Minibinder design against a DUF1850 domain-containing protein

The target was a DUF1850 domain-containing protein from Aliicoccus persicus.

Target sequence: MLLFVFVYPFKQVVFEAEGYDNLYLFPGSFELHWVHSIEKEEWFEVYEVVDDSLLLSTSHFKTFGAGVPATSDKETYIEDGYVVYVIENQYEDMHLNVSKNVDTKVIQGDDEYLLYDWFDSYVSVKISIKRVPRIFRF

Starting binder sequence: SREEKLKIALKAAEKAAREIAKKYGYDIDKAKLELLGEPAERFGDMWQFFFKLEVEGNVFEVQVFVKNEDVVSVGAHKIQ

Structure prediction before any mutation:
């Protein structure tokens, strides 16, 4: 007997690429992490879900000048050794190129997803919000 | 057009990626650069590229982010 909850479409964050299985996240805040330079400095972005859009809330860098060129009206502060840029831009979708060498991963709560376990390096991964039945998550 | 924007961003990214050779003391004129996979359009105004940089017996993977025509960041990892 199939429960209604498994076939009813729910909002999810979907990572997809042609020829690969999808990665699904619950519709909530998540972080995108990678190692940026040969000095192994970590860079991460905080995303939130607003309606059917992705909100890039903040970007975190260890070195000045390595981040997105922000206008003078962007709030910037220091937290835990990171320079934090408050961005607050919304996008219907985005693309991400994955690499094992930069350790591309997604963190949502206590869950960690090593994107190179799902997608080969240099594959363009589309990230968007879709309503998908839970049965497709498994 | 999107194609024109990509060409501009790629040209900027290639220049930045070759500069990695100079950063680590190699002769930039001996650098060979290859685009890996397809560029990712992170957002409508930012591109992400990966390159293989071969120079003087060394191989690097270079990641470049470009917003419009401006290089935002460059990172490199030696892989050989």

All structures here were computed, and the binding outcomes were judged from those models rather than measured.

Trial 1. With A40L, E61Q and I79V, predicted binding was greatly reduced, and the model could not place the binder reliably. Binder Ala40 had rested against target His95, Leu96 and Asn97, while binder Glu61 had hydrogen-bonded to target Ser99, Asn101 and Tyr122. Glutamine lacks the charge that makes glutamate a strong acceptor, which may have weakened that network. The starting design remained the parent sequence.

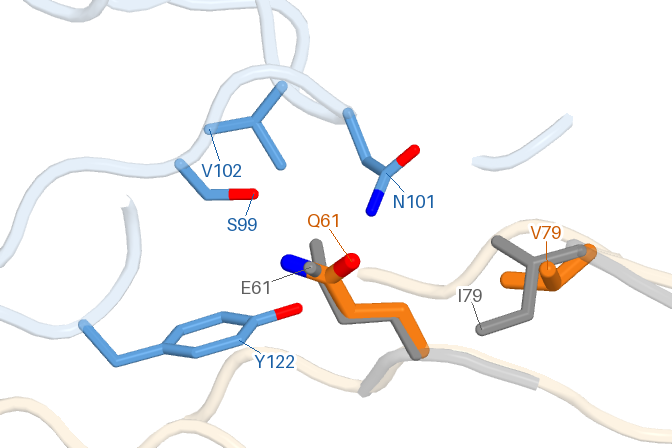
E61Q and I79V laid onto the parent's pose near target Ser99, Asn101 and Tyr122, with old side chains gray, new ones orange and target residues blue. Dashes in these pictures mark polar contacts in a single prediction; only those that persist from model to model count as bonds in the text.

Trial 2. Y24F, E41S, V72M and A76I left predicted binding essentially unchanged and were not kept. Binder Phe24 settled against target Ile38, but Met72 only grazed target Pro69, which valine had packed against. Binder position 41 lost its backbone hydrogen bonds to target His95, whereas Ile76 retained the one to target Ile38. Small gains and losses may have cancelled.

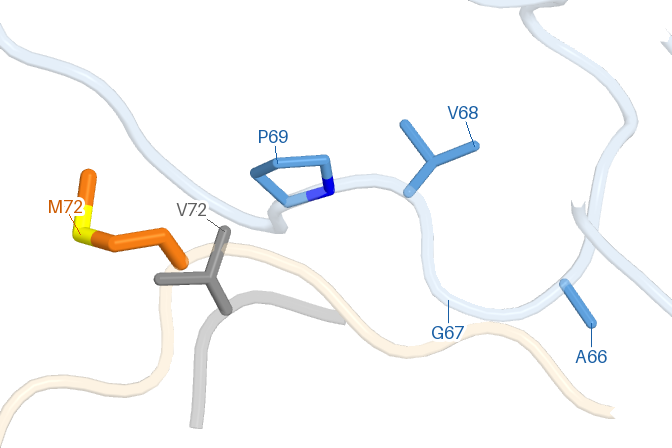
V72M beside target Ala66, Gly67, Val68 and Pro69.

Trial 3. E41A, V74K and H77M were predicted to be harmless together, and the parent sequence stood. Binder positions 41 and 74 gave up backbone hydrogen bonds to target His95 and His36, respectively, and Met77 took over histidine's contact with target Ser37. With both serine and alanine tolerated, the binder's Glu41 side chain appeared dispensable.

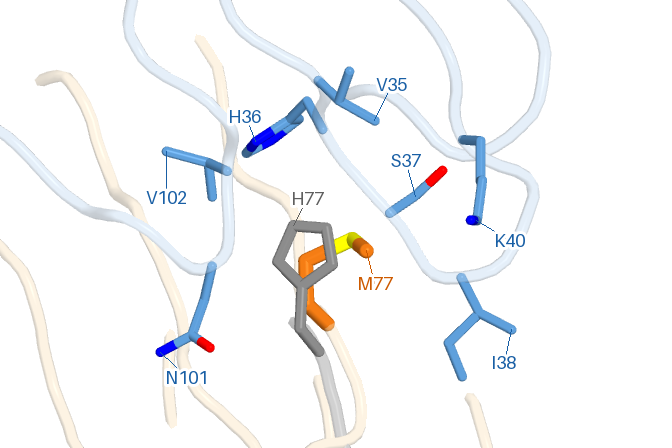
H77M near target His36, Ser37 and Ile38.

Trial 4. E38I, A40E and R42M made little difference to predicted binding and were set aside. Binder Arg42 had formed a salt bridge with target Glu45 and a hydrogen bond with Tyr47. Methionine could make neither, but lay against target Trp34 and kept the backbone pairing with His95, which may have compensated. Binder Glu40 contacted target His95 and Ser124, and Ile38 retained its backbone bond to target Asn97.

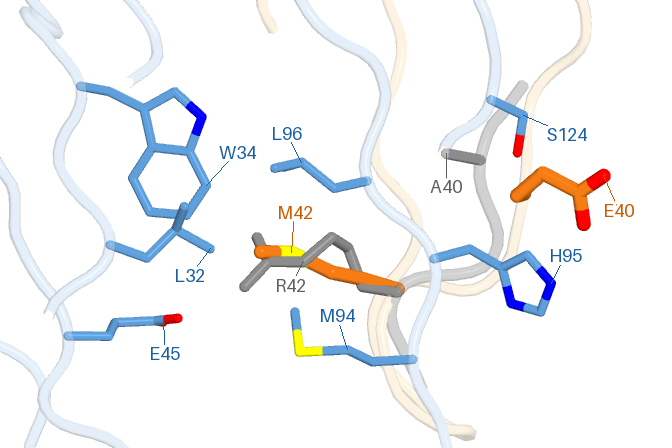
R42M and A40E among target Trp34, Glu45, His95 and Ser124.

Trial 5. V72W, G75N and H77E improved predicted binding, and this variant became the parent sequence. All three lay on the binder's fifth strand. Where Val72 had reached only target Pro69, tryptophan also covered Phe61, Tyr85 and Ile87, a surface suited to a large ring. Binder Asn75 added a hydrogen bond to target His36, and Glu77 bonded to target Ser37 and the backbone of Ser37 and Ile38. Any of these additions could have contributed.

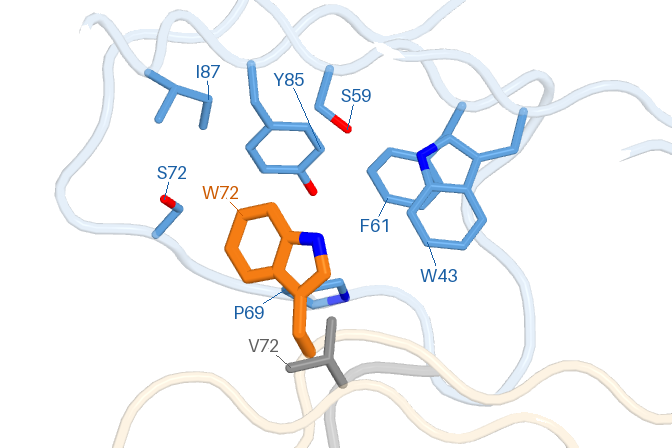
V72W with target Phe61, Pro69, Tyr85 and Ile87.

Trial 6. The variant carrying L36F, P39Y, E41M and N75T was far less likely to bind, by the model, and was dropped. It had no dependable docked arrangement. In the parent sequence, binder Leu36 lay against target Tyr122 and Asn75 bonded to target His36, a reach that threonine might not match. Binder Pro39 hardly met the target, but its rigid ring may have shaped the loop before the second strand.

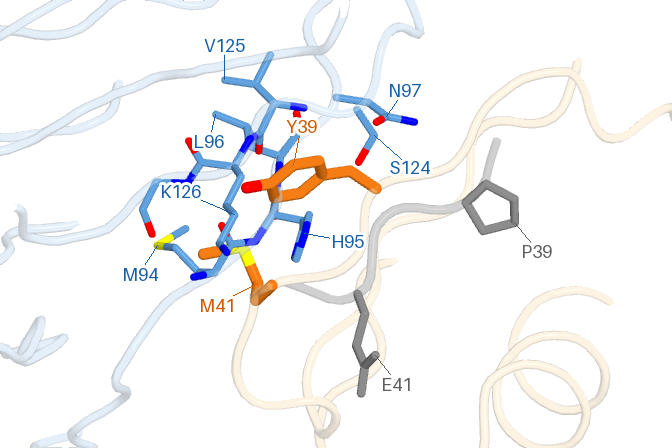
P39Y and E41M laid onto the parent's pose near target His95, Leu96, Asn97 and Ser124.

Trial 7. P39L, W72M, N75V and A76T sharply reduced predicted binding and were discarded. The model found no convincing complex. Valine could not reproduce the side-chain hydrogen bond from binder Asn75 to target His36, and methionine offered less surface than Trp72 to target Phe61 and Tyr85. Methionine had been tolerated there in trial 2, however, so the other edits were likelier causes.

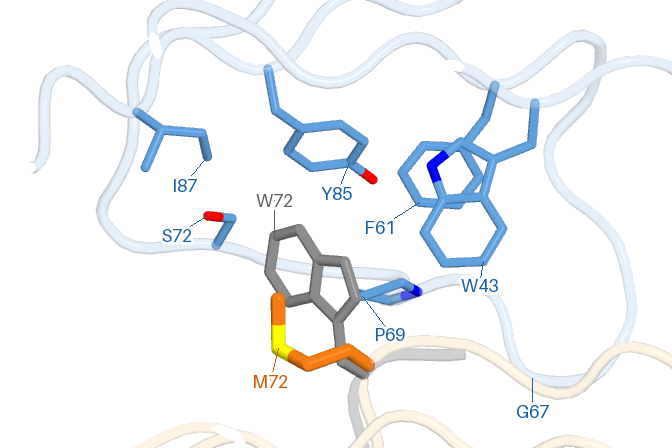
W72M laid onto the parent's pose by target Phe61, Pro69, Tyr85 and Ile87.

Trial 8. Q48R, E77D and I79V were predicted to be very harmful, leaving the binder's position uncertain and the parent sequence in place. Binder Gln48 had bonded to the backbone of target Asn97, where a longer, charged arginine might fit poorly. The other two edits shortened binder side chains, possibly withdrawing position 77 from target Ser37 and Ile38, and position 79 from target Asn101.

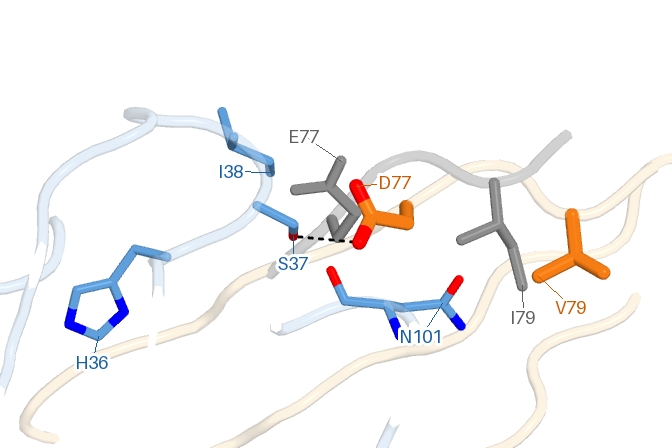
E77D and I79V near target Ser37, Ile38 and Asn101.

Trial 9. After L36E, P39E and G44A, predicted binding fell steeply, with no reliable pose, and none was retained. All three sat in binder loops. Glutamate put a charge where binder Leu36 had lain against the ring of target Tyr122. Binder Pro39 and Gly44 had only brushed target Asn97 and Tyr91, so any cost of replacing them more plausibly came from altered loop geometry.

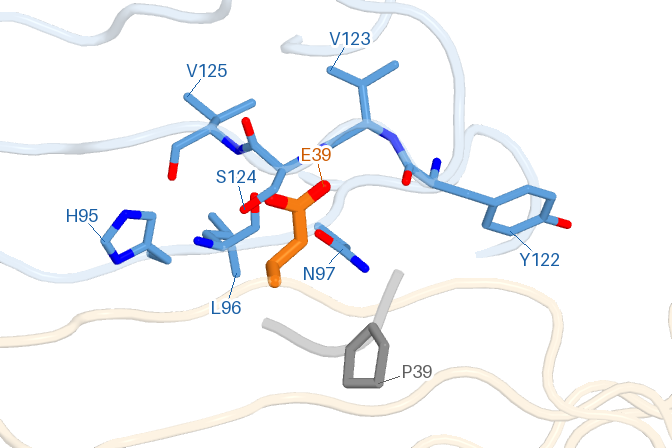
P39E laid onto the parent's pose near target Asn97, Tyr122 and Ser124.

Trial 10. L36F, E41L, Q48Y and F50Y made binding much less likely in the model and were rejected. No trustworthy complex emerged. Binder Phe50 had nestled among target Asn97, Val98, Ser99 and Tyr122, with binder Gln48 and Leu36 meeting the same patch. Enlarging all three may have crowded it, and tyrosine may have lacked glutamine's geometry for bonding to the target backbone.

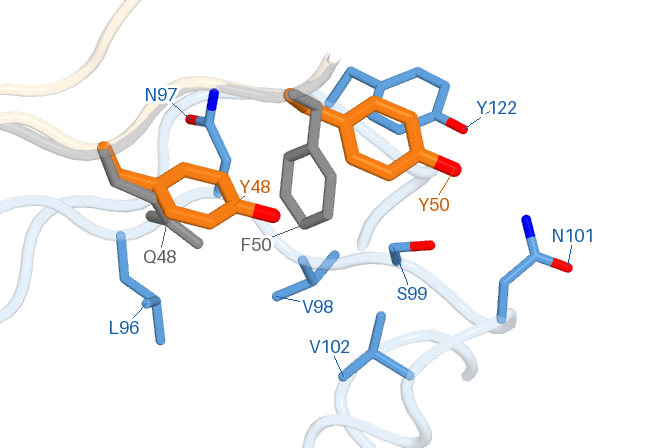
F50Y and Q48Y laid onto the parent's pose by target Asn97, Val98, Ser99 and Tyr122.

Trial 11. For E41D, F43Y, W72V and E77H, predicted binding was greatly reduced, so the parent sequence stayed. The binder's placement was unresolved. Binder Phe43 had sat among target Tyr47, Leu56, Tyr91 and Met94, a largely hydrophobic site where an added hydroxyl might be costly to bury. The edits at 72 and 77 restored starting residues, presumably surrendering contacts gained in trial 5.

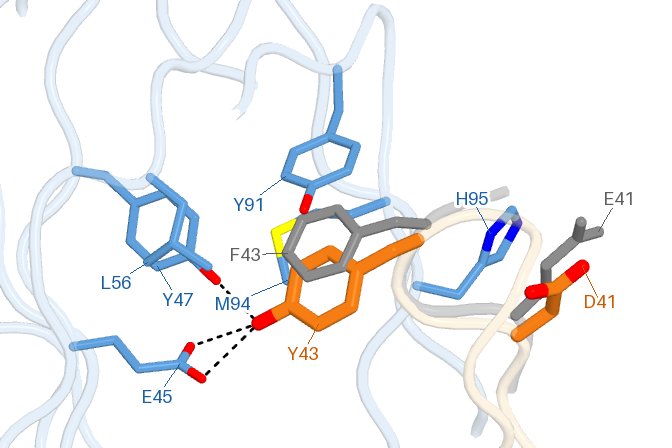
F43Y and E41D near target Tyr47, Leu56, Tyr91, Met94 and His95.

Trial 12. A40L, R42Y and E77N were predicted to do substantial harm and were not adopted. The model could not settle on a pose. Tyrosine removed the charge that binder Arg42 had paired with target Glu45, but methionine had done so harmlessly in trial 4, making the rigid ring a likelier problem. Binder Leu40 might also have fitted poorly beside target His95, and Asn77 might have fallen short of target Ser37.

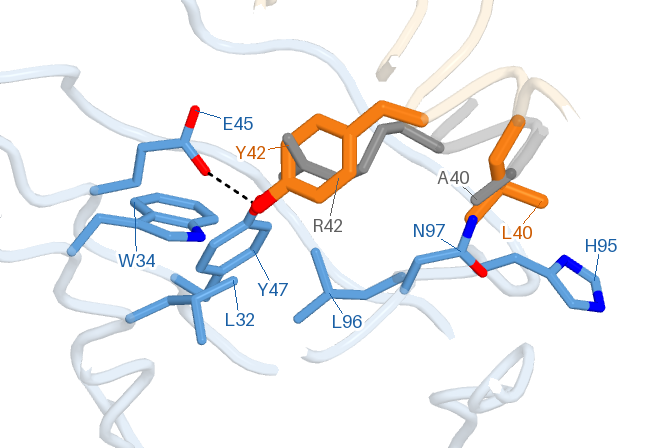
R42Y and A40L near target Trp34, Glu45, Tyr47 and His95.

Trial 13. E41L, F43Y, W72V and E77H left the binder far less likely to bind, by the model, and were dropped. There was no credible pose to inspect. This variant differed from trial 11 only at binder position 41, so the shared edits probably mattered more: the hydroxyl at 43, the loss of tryptophan packing at 72, or the loss of glutamate's hydrogen bonds at 77.

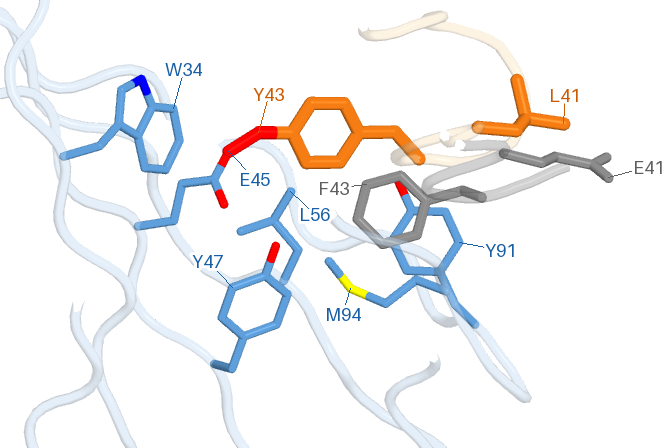
F43Y and E41L near target Tyr47, Leu56, Tyr91 and Met94.

Trial 14. A40I, M46E, D70E and V71L were predicted to be helpful and were carried into a new parent sequence. Binder Ile40 packed against target His95 and Asn97, and its branched side chain generally suits a strand. Binder Ser73 regained contact with target Trp43, Leu71 grazed target Pro69, and Glu70 made no consistent contact. Yet binder Glu46 came near the like-charged target Glu45, and Arg42 lost its bond to target Tyr47. The contacts did not clearly explain the gain.

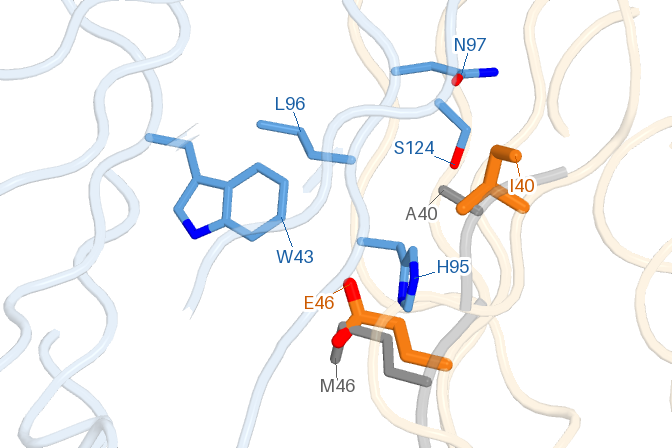
A40I and M46E with target Trp43, His95, Asn97 and Ser124.

Trial 15. With D45T, Q48E, W72Y and A76Q, predicted binding was heavily reduced, and the parent sequence was retained. Binder Tyr72 still met target Phe61 and Pro69 but missed Trp43 and Tyr85, which tryptophan had reached. Binder Gln76 lost a backbone hydrogen bond to target His36, and Thr45 had no consistent contact. Binder Glu48 kept its contact with target Asn97, though Glu38 lost its backbone bond to that residue. These scattered losses may have added up.

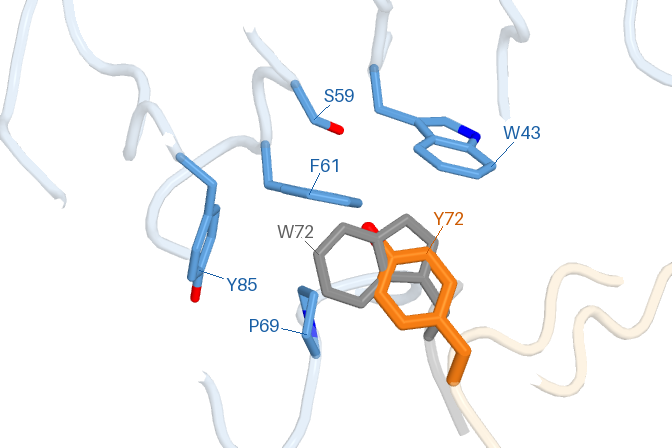
W72Y beside target Trp43, Phe61, Pro69 and Tyr85.

Trial 16. L36F, F43Q and F65Y strongly reduced predicted binding and were not kept. The model gave no reliable complex. Glutamine put a polar amide in the hydrophobic site that binder Phe43 had filled between target Tyr47, Leu56, Tyr91 and Met94. The other edits enlarged binder side chains facing target aromatics, with position 36 against Tyr122 and position 65 against Trp34 and Trp43, and either could have disturbed the fit.

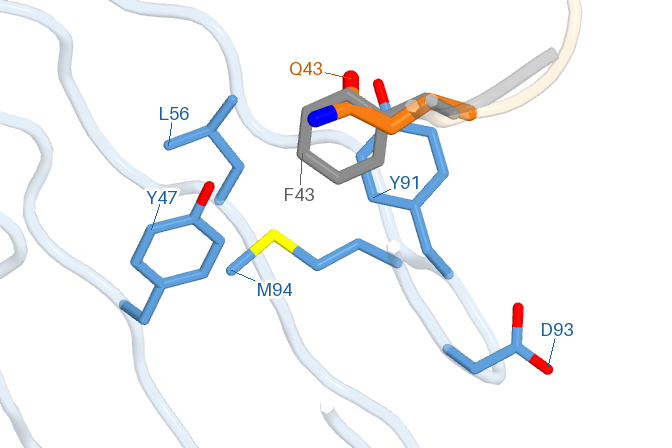
F43Q laid onto the parent's pose among target Tyr47, Leu56, Tyr91 and Met94.

Trial 17. E41L, K67E and W72V made binding more likely, by the model, and were kept. Binder Val72 retained only target Trp43 from tryptophan's contacts, while Leu41 and Glu67 lightly touched target His95 and Thr71, respectively. Elsewhere, binder Asn75 recovered its hydrogen bond to target His36, Ile40 reached target Ser124, and Glu70 met target Ala70. The smaller valine may have let the strand settle differently, though no edit was isolated. Since E41L and W72V were accommodated here, F43Y and E77H became the stronger suspects for trial 13.

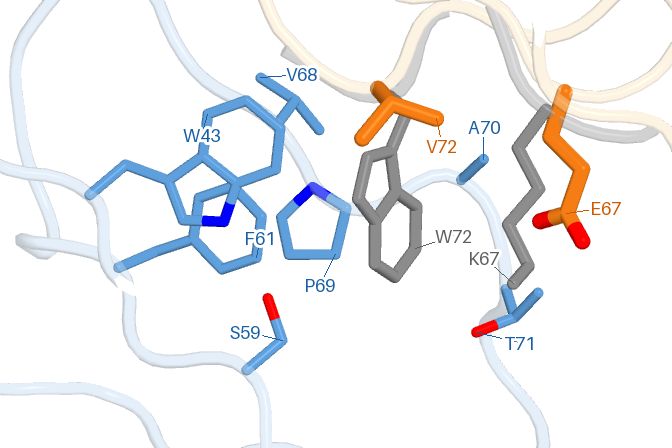
W72V and K67E near target Trp43, Phe61, Pro69 and Thr71.

The best design came from trial 17, with a confidently modelled interface and predicted binding far better than at the start. It carried A40I, E41L, M46E, K67E, D70E, V71L, G75N and H77E, with position 72 back at valine.

Final binder sequence: SREEKLKIALKAAEKAAREIAKKYGYDIDKAKLELLGEPILRFGDEWQFFFKLEVEGNVFEVQVFVENEELVSVNAEKIQ

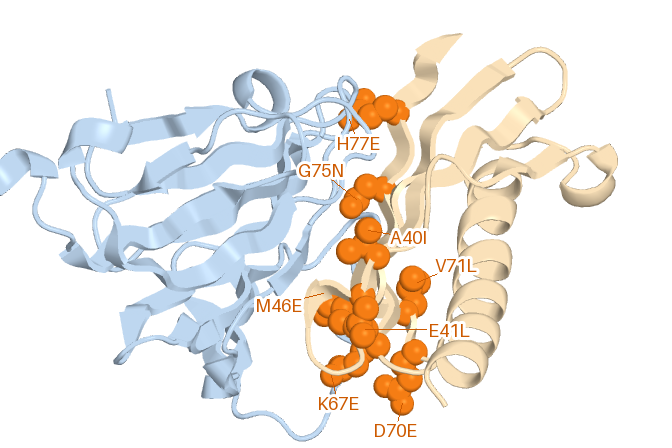
The final complex, with the target pale blue, the binder pale orange and side chains that differ from the start as orange spheres.

For this target, the predictions favored a binder sheet that paired its backbone with target His95 and presented hydrophobic side chains: Phe43 to target Leu56, Tyr91 and Met94, Phe50 and Leu36 to the patch around target Tyr122, and Phe65 to target Trp34 and Trp43. Isoleucine suited binder position 40, beside target His95 and Asn97. The favored polar contacts ran from binder Gln48 to target Asn97, Glu61 to Ser99, Asn101 and Tyr122, Asn75 to His36, and Glu77 to Ser37. Binder Arg42 paired with target Glu45, although methionine was tolerated. Position 41 accepted varied side chains, and position 72 did not require a large ring.

The predictions argued against adding polar groups at binder position 43, replacing Leu36, Pro39 or Gln48, placing leucine at 40, exchanging Asn75 for threonine or valine, and shortening Glu77 or Ile79. Each was tried only alongside other edits, so these cautions remained inferences from combinations.